A phenylalanine sits in a short loop just past the target's first helix, its aromatic ring flanked by positively charged neighbors. The target is a PerC family transcriptional regulator from Kluyvera, possibly just one domain of it, and the design facing it is a 70-residue minibinder.

Target sequence: MSAEINALIVLAQLNETKGFYRRALRLWREISTHFDADKAQCRLASEKIDNCSLHLRIKSPHDAPAGNDKKQHVERDKLKIQQLLKQGYSIKEVQHMTGRSSAFIYKYNPRSKPIH

Starting binder: SEEEEEAEEEEEENAFSEATDRILRAYLRQISILSRYIEATGGSDDDAKRLLALYQAAFYSLVPYAMASN

Predicted complex (target, then binder):
Amino acid sequence: MSAEINALIVLAQLNETKGFYRRALRLWREISTHFDADKAQCRLASEKIDNCSLHLRIKSPHDAPAGNDKKQHVERDKLKIQQLLKQGYSIKEVQHMTGRSSAFIYKYNPRSKPIH
Amino acid sequence: SEEEEEAEEEEEENAFSEATDRILRAYLRQISILSRYIEATGGSDDDAKRLLALYQAAFYSLVPYAMASN
Repeated sequence: MSAEINALIVLAQLNETKGFYRRALRLWREISTHFDADKAQCRLASEKIDNCSLHLRIKSPHDAPAGNDKKQHVERDKLKIQQLLKQGYSIKEVQHMTGRSSAFIYKYNPRSKPIH
Repeated sequence: SEEEEEAEEEEEENAFSEATDRILRAYLRQISILSRYIEATGGSDDDAKRLLALYQAAFYSLVPYAMASN
């Protein structure tokens, strides 16, 4: 087990708990791409990336839960994401255009599937 | 840019938490350096392993303090 990975996880959790979601998001992304991260650590990091991204979008008035309820528009947004990715937009562009998290976008993007 | 300025303003509201975060990141950097050295040497340097354990202990001892400082 990597001593660095364990320390990264603790620091990411600390920043997330204190509300520093941008810092936490950066740390979770570093964990998810780390050579020493195992499957469970990568899965944890992916879940936390979604959580941190959601909090950051809530702080943006455009991405706040303005008319958003849980699970509504899932099928509409799934199709929109697939259409935009087919048109050549990047994940970041699709995230901005749909208001959905990167994890949601990855989940419905057959081109960019996780490999472990 | 405006996004960077907004992020900086938000972080200034938590200056004490930011300072504690910087200390923890400094220890993390030392843990990373030592971990890479130990891996590159195949774990043959026992003094390096002992030093890594000391940095890990220091890092984890600061976590409860960092949590309580907010």

Every structure and every effect on binding here is computed rather than measured.

That phenylalanine is the target's Phe20, with Lys18 and Arg23 nearby. The helix before it presents a largely nonpolar stripe of Ala3, Ala7, Leu8, Val10, Leu11 and Leu14. The binder lays two helices against this stripe, the first offering Leu24, Leu28 and Ile31, the second Phe59, Tyr60, Val63, Ala66 and Met67. Each round modifies the best design so far, called the reference, and is compared with it.

## Round 1: Position 32

With Ser32→Ala, predicted binding improves over the starting design. Ser32, in the binder's first helix, both hydrogen-bonds to the target's Glu4 and packs against it. Alanine keeps only the packing. It favors helices more than serine does and needs no polar partner, which may outweigh an exposed hydrogen bond. Ala32 joins the reference.

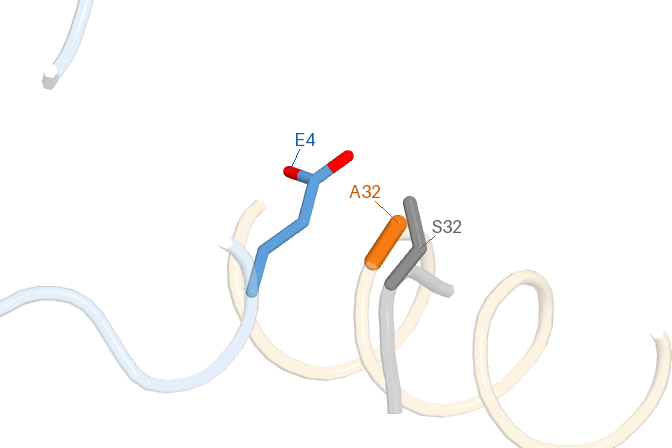
Ser32→Ala beside the target's Glu4, with the old side chain gray, the new one orange and target residues blue. Each close-up shows one of several predicted models, with close polar atoms joined by dashes; the discussion ignores those that don't recur across predictions.

## Round 2: Positions 25 and 59

Bearing Arg25→Tyr + Phe59→Lys, the binder is expected to bind much less strongly, and no reliable pose emerges. Arg25 only grazes the target's Leu11, whereas Phe59 rests on its Ala7 and Val10. Putting a charge on that nonpolar patch looks costly, though the pair cannot separate the two effects.

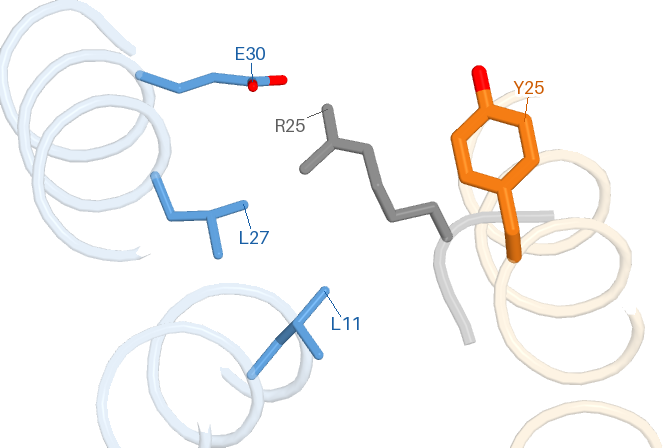
Arg25→Tyr, laid onto the earlier pose, near the target's Leu11, Leu27 and Glu30.

## Round 3: Positions 18 and 66

Glu18→Pro + Ala66→Gly sends predicted binding far below the reference, leaving the pose uncertain. Glu18 lightly brushes the target's Arg23, while Ala66 packs on its Leu14 and hydrogen-bonds to its Lys18 through the backbone. Proline and glycine both tend to destabilize helices, and here each binder helix receives one.

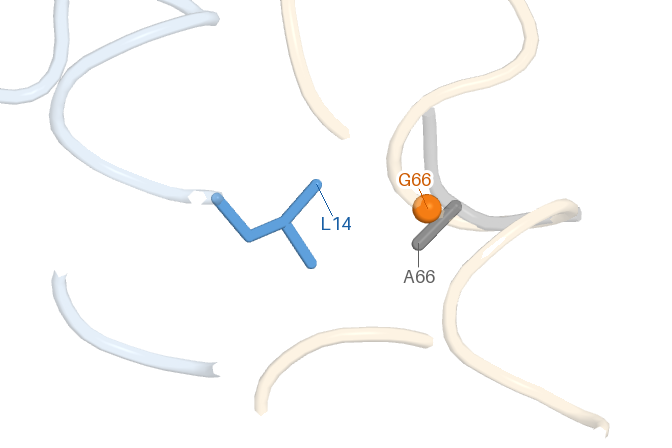
Ala66→Gly next to the target's Leu14.

## Round 4: Positions 17 and 60

As for Ser17→Asn + Tyr60→His, the binder ends up far worse in the prediction, without a dependable placement. Ser17 lies against the target's Phe20. Tyr60 covers the target's Val10 and hydrogen-bonds to the backbone of its Ala7. The shorter histidine might manage neither job, but the asparagine could also contribute.

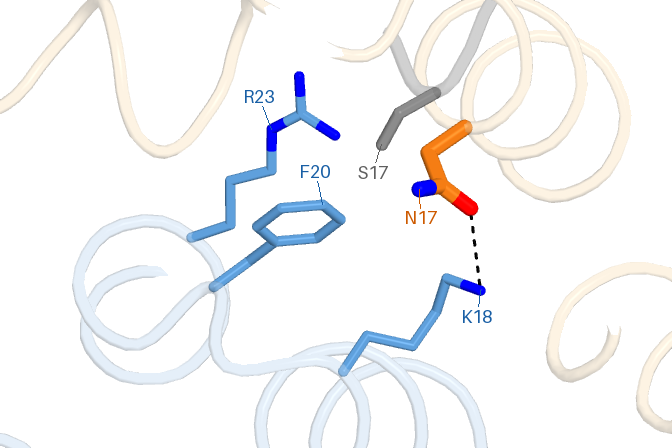
Ser17→Asn among the target's Lys18, Phe20 and Arg23.

## Round 5: Positions 17 and 63

The Ser17→Leu + Val63→Met variant is predicted to be a much weaker binder, and its position on the target is unresolved. Both substitutions enlarge residues already in contact: Ser17 with the target's Phe20, and Val63 with its Val10. Nonpolar side chains suit those partners chemically, so crowding at either spot is a plausible explanation.

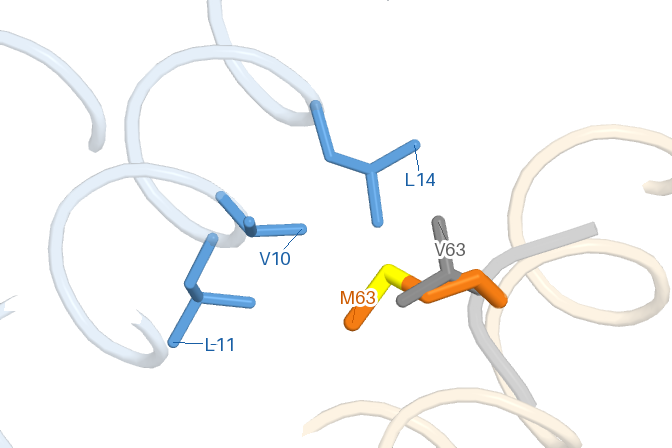
Val63→Met near the target's Val10, Leu11 and Leu14.

## Round 6: Position 17

In the presence of Ser17→Tyr, computed binding appears diminished. Where serine packs only on the target's Phe20, tyrosine also reaches Leu14, Asn15 and Lys18, hydrogen-bonding to Asn15. The pose shifts, and the binder gains contacts elsewhere, including a salt bridge from its Glu18 to the target's Arg23. Extra contacts need not mean a better fit: the ring may win its space by displacing the binder.

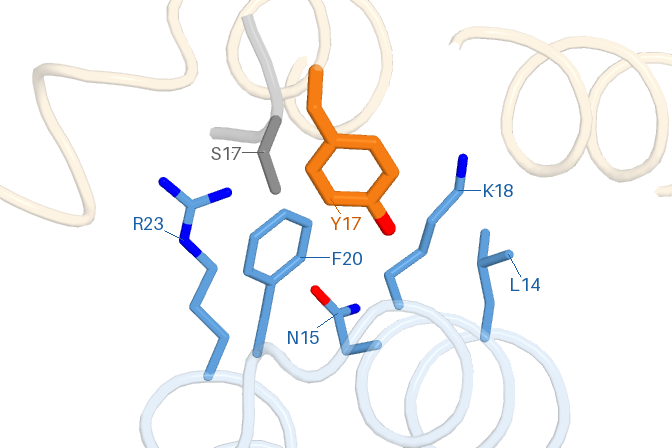
Ser17→Tyr, with the old binder laid onto the new pose, among the target's Leu14, Asn15, Lys18, Phe20 and Arg23.

## Round 7: Position 59

With Phe59→Arg, predicted binding deteriorates sharply, and no trustworthy complex forms. This time the second-helix phenylalanine changes alone. The target's Ala7 and Val10, which its ring covers, offer nothing to compensate a charge, so arginine is probably a poor match, as lysine may be in round 2.

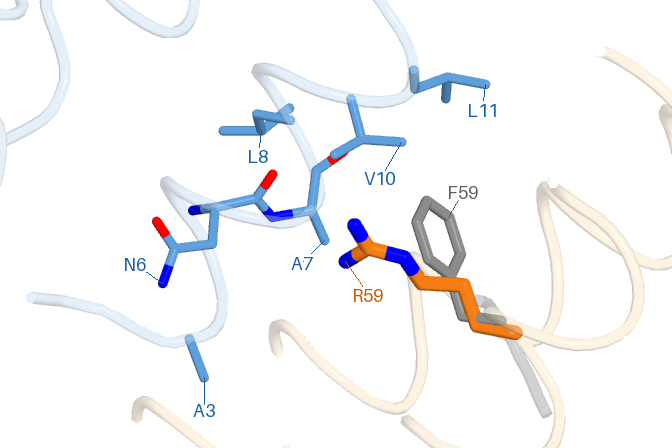
Phe59→Arg, laid onto the earlier pose, facing the target's helix around Ala7 and Val10.

## Round 8: Position 25

Carrying Arg25→Met, the binder is modelled to bind far less strongly. Methionine turns a glancing contact with the target's Leu11 into real packing, but the pose moves. The contacts alone do not explain the drop. One possibility, consistent with the tyrosine in round 2, is that arginine's charge is useful near the target's Glu30.

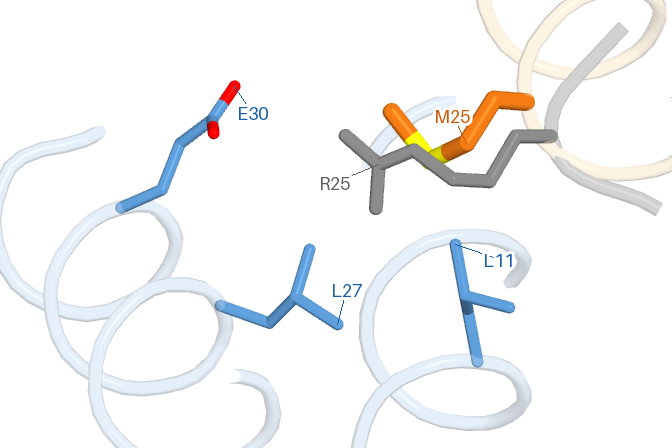
Arg25→Met near the target's Leu11, Leu27 and Glu30.

## Round 9: Position 21

Asp21→Asn leaves predicted binding about level with the reference. Both side chains pack against the target's Arg23, and the binder's Arg25 now packs on the target's Leu11 and forms a salt bridge with its Glu30. A neutral residue of similar shape seems acceptable here, but brings no clear gain, so Asp21 stays.

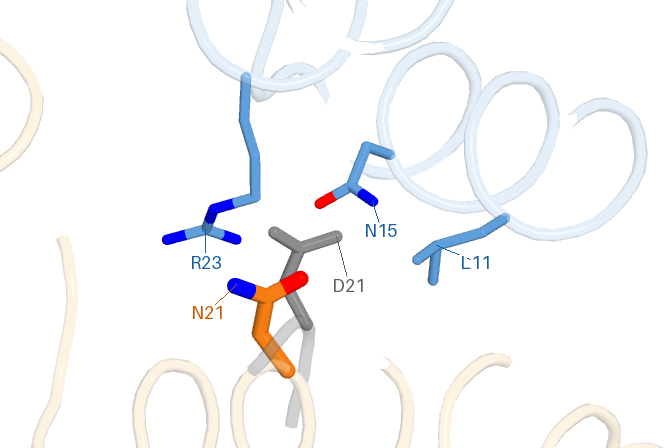
Asp21→Asn, with the old binder laid onto the new pose, near the target's Leu11, Asn15 and Arg23.

## Round 10: Positions 59 and 70

As for Phe59→Leu + Asn70→Asp, the computed outcome is much worse, with no convincing pose. Asn70, the binder's last residue, scarcely meets the target's Lys18. Leucine keeps position 59 nonpolar but offers less surface to the target's Ala7 and Val10. The full ring may matter, although the accompanying aspartate leaves that open.

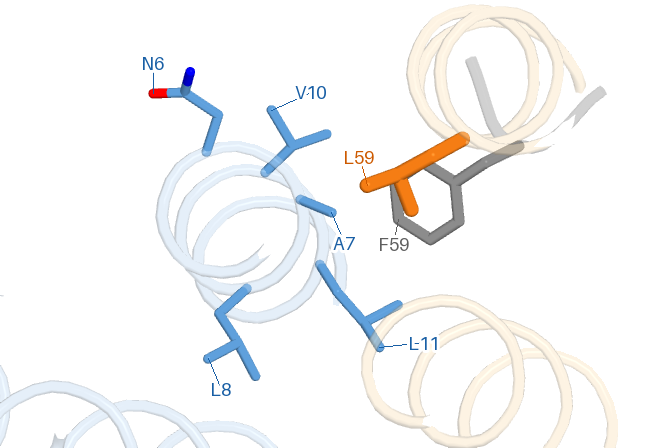
Phe59→Leu, laid onto the earlier pose, opposite the target's Asn6, Ala7, Leu8, Val10 and Leu11.

## Round 11: Positions 21 and 67

The Asp21→His + Met67→Ser variant is a far weaker binder in the prediction. Histidine keeps aspartate's contact with the target's Arg23, adds packing on Leu11 and hydrogen-bonds to Asn15. The binder's Arg25 gains contacts too. However, Met67 covers the target's Leu14 and Thr17, while serine only skims Leu14 and Lys18. Losing that cover may outweigh the gains, though neither substitution is isolated.

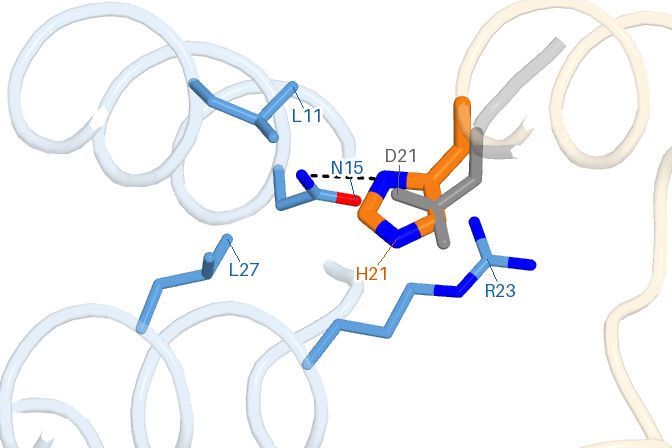
Asp21→His among the target's Leu11, Asn15, Arg23 and Leu27.

## Round 12: Positions 21 and 32

In the presence of Asp21→Tyr + Ala32→Phe, predicted binding falls steeply and the arrangement becomes uncertain. Two small first-helix residues, lying against the target's Arg23 and Glu4 respectively, become large aromatics. Either ring could keep the helix from seating properly.

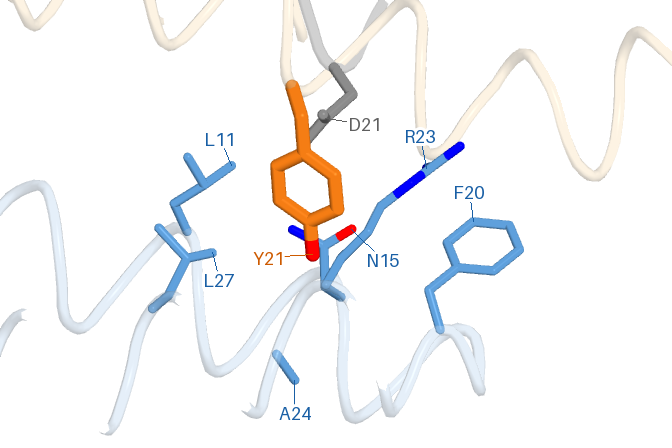
Asp21→Tyr, laid onto the earlier pose, with target residues including Leu11, Asn15, Phe20 and Arg23.

## Round 13: Positions 24 and 66

With Leu24→Ala + Ala66→Leu, expected binding deteriorates greatly, and no credible pose is found. Leu24 packs on the target's Leu11, and Ala66 on its Leu14. The swap preserves composition, but could leave a hollow at one site and a bump at the other.

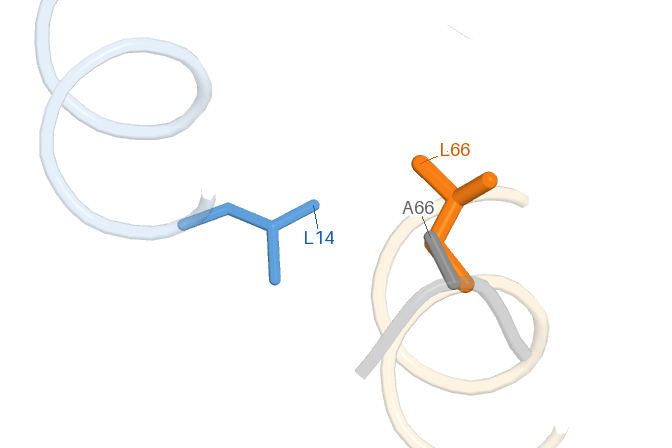
Ala66→Leu against the target's Leu14.

## Round 14: Position 35

Bearing Ser35→His, the binder is predicted to bind much less strongly. Serine sits at the rim, hardly reaching the target's Ala3 and Glu4. Histidine instead packs on and hydrogen-bonds to the target's Ser2, and the binder's Glu9 picks up the target's Arg22. These added contacts leave the loss unexplained.

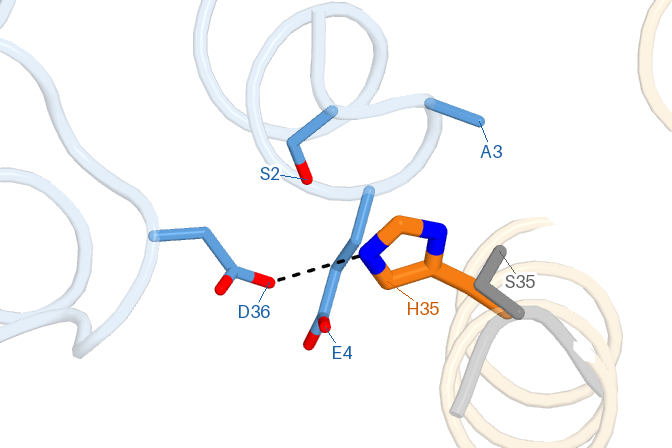
Ser35→His near the target's Ser2, Ala3, Glu4 and Asp36.

## Round 15: Position 31

Ile31→Asn drops modelled binding far below the reference, with no well-defined placement. Isoleucine packs on the target's Ala3 at one end of the nonpolar stripe. A polar amide there would likely give up water without finding a partner, and asparagine is also less comfortable in a helix.

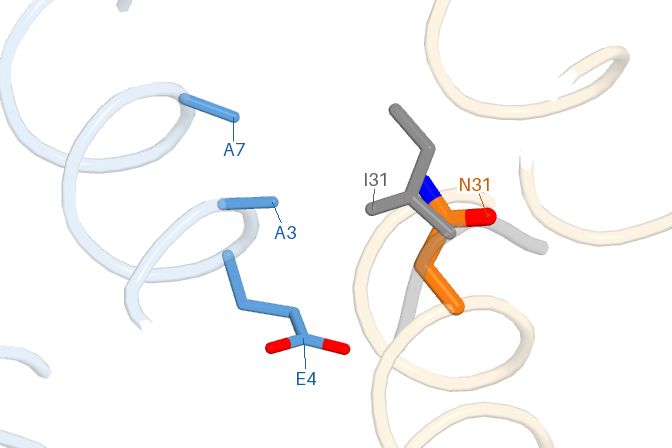
Ile31→Asn facing the target's Ala3, Glu4 and Ala7.

## Round 16: Positions 17 and 28

As for Ser17→Ile + Leu28→Met, the binder fares far worse in the prediction and lacks a reliable pose. Leu28 fits against the target's Ala7 and Leu8, a fit that flexible methionine may not reproduce. Isoleucine again adds bulk beside the target's Phe20. Either could be responsible.

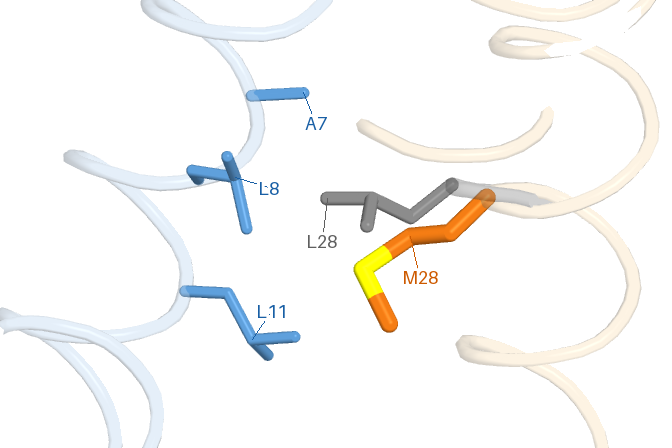
Leu28→Met, laid onto the earlier pose, over the target's Ala7, Leu8 and Leu11.

## Round 17: Positions 11 and 37

The Glu11→Pro + Tyr37→Met variant is predicted to be a stronger binder than the reference. Glu11, in the loop before the binder's first helix, has no lasting target contact, but proline packs on the target's Gly19 and Phe20. The binder's Ser17 also gains a hydrogen bond to the target's Lys18. Position 37 makes no steady contact either way.

Proline's rigid ring suits an aromatic neighbor and may steady the loop, although an indirect effect of methionine cannot be excluded. Both substitutions are kept.

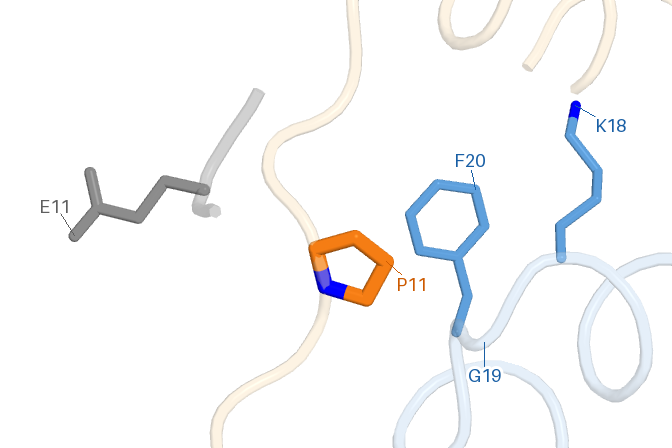
Glu11→Pro, with the old binder laid onto the new pose, beside the target's Lys18, Gly19 and Phe20.

## What the target wants

The best design carries Glu11→Pro + Ser32→Ala + Tyr37→Met. It is predicted to bind far better than the start, with a confidently modelled interface.

Final binder: SEEEEEAEEEPEENAFSEATDRILRAYLRQIAILSRMIEATGGSDDDAKRLLALYQAAFYSLVPYAMASN

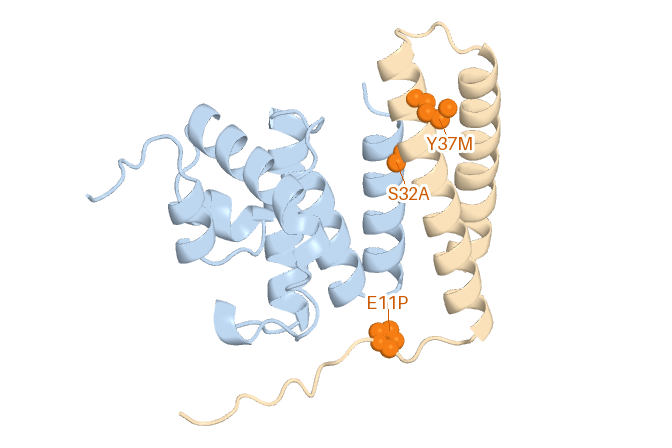
The final complex, with the target pale blue, the binder pale orange and side chains that differ from the start as orange spheres.

The predictions favor well-fitted nonpolar cover for the target's first helix. The binder's Ile31 meets Ala3, Leu28 meets Ala7 and Leu8, and Leu24 meets Leu11. From its second helix, Phe59, Tyr60 and Val63 surround the target's Val10, while Ala66 and Met67 cover Leu14. The evidence is clearest for keeping Phe59 and Ile31, since the others change only in pairs.

Around the target's Phe20, the favored design combines loop packing with polar partners. The binder's Glu10, Pro11 and Glu13 all lie against that phenylalanine, and Glu10 hydrogen-bonds to the target's backbone from Tyr21 to Arg23. The binder's Glu13 and Asp21 form salt bridges with the target's Arg23, though asparagine seems tolerable at 21. Its Ser17, Ser69 and Ala66 backbone hydrogen-bond to the target's Lys18.

Elsewhere on the binder, the predictions favor keeping Arg25 and small side chains at 17, 32 and 35. They argue against charged or polar replacements over the nonpolar stripe, against bulk added just to gain contacts and, more tentatively, against proline or glycine within the helices.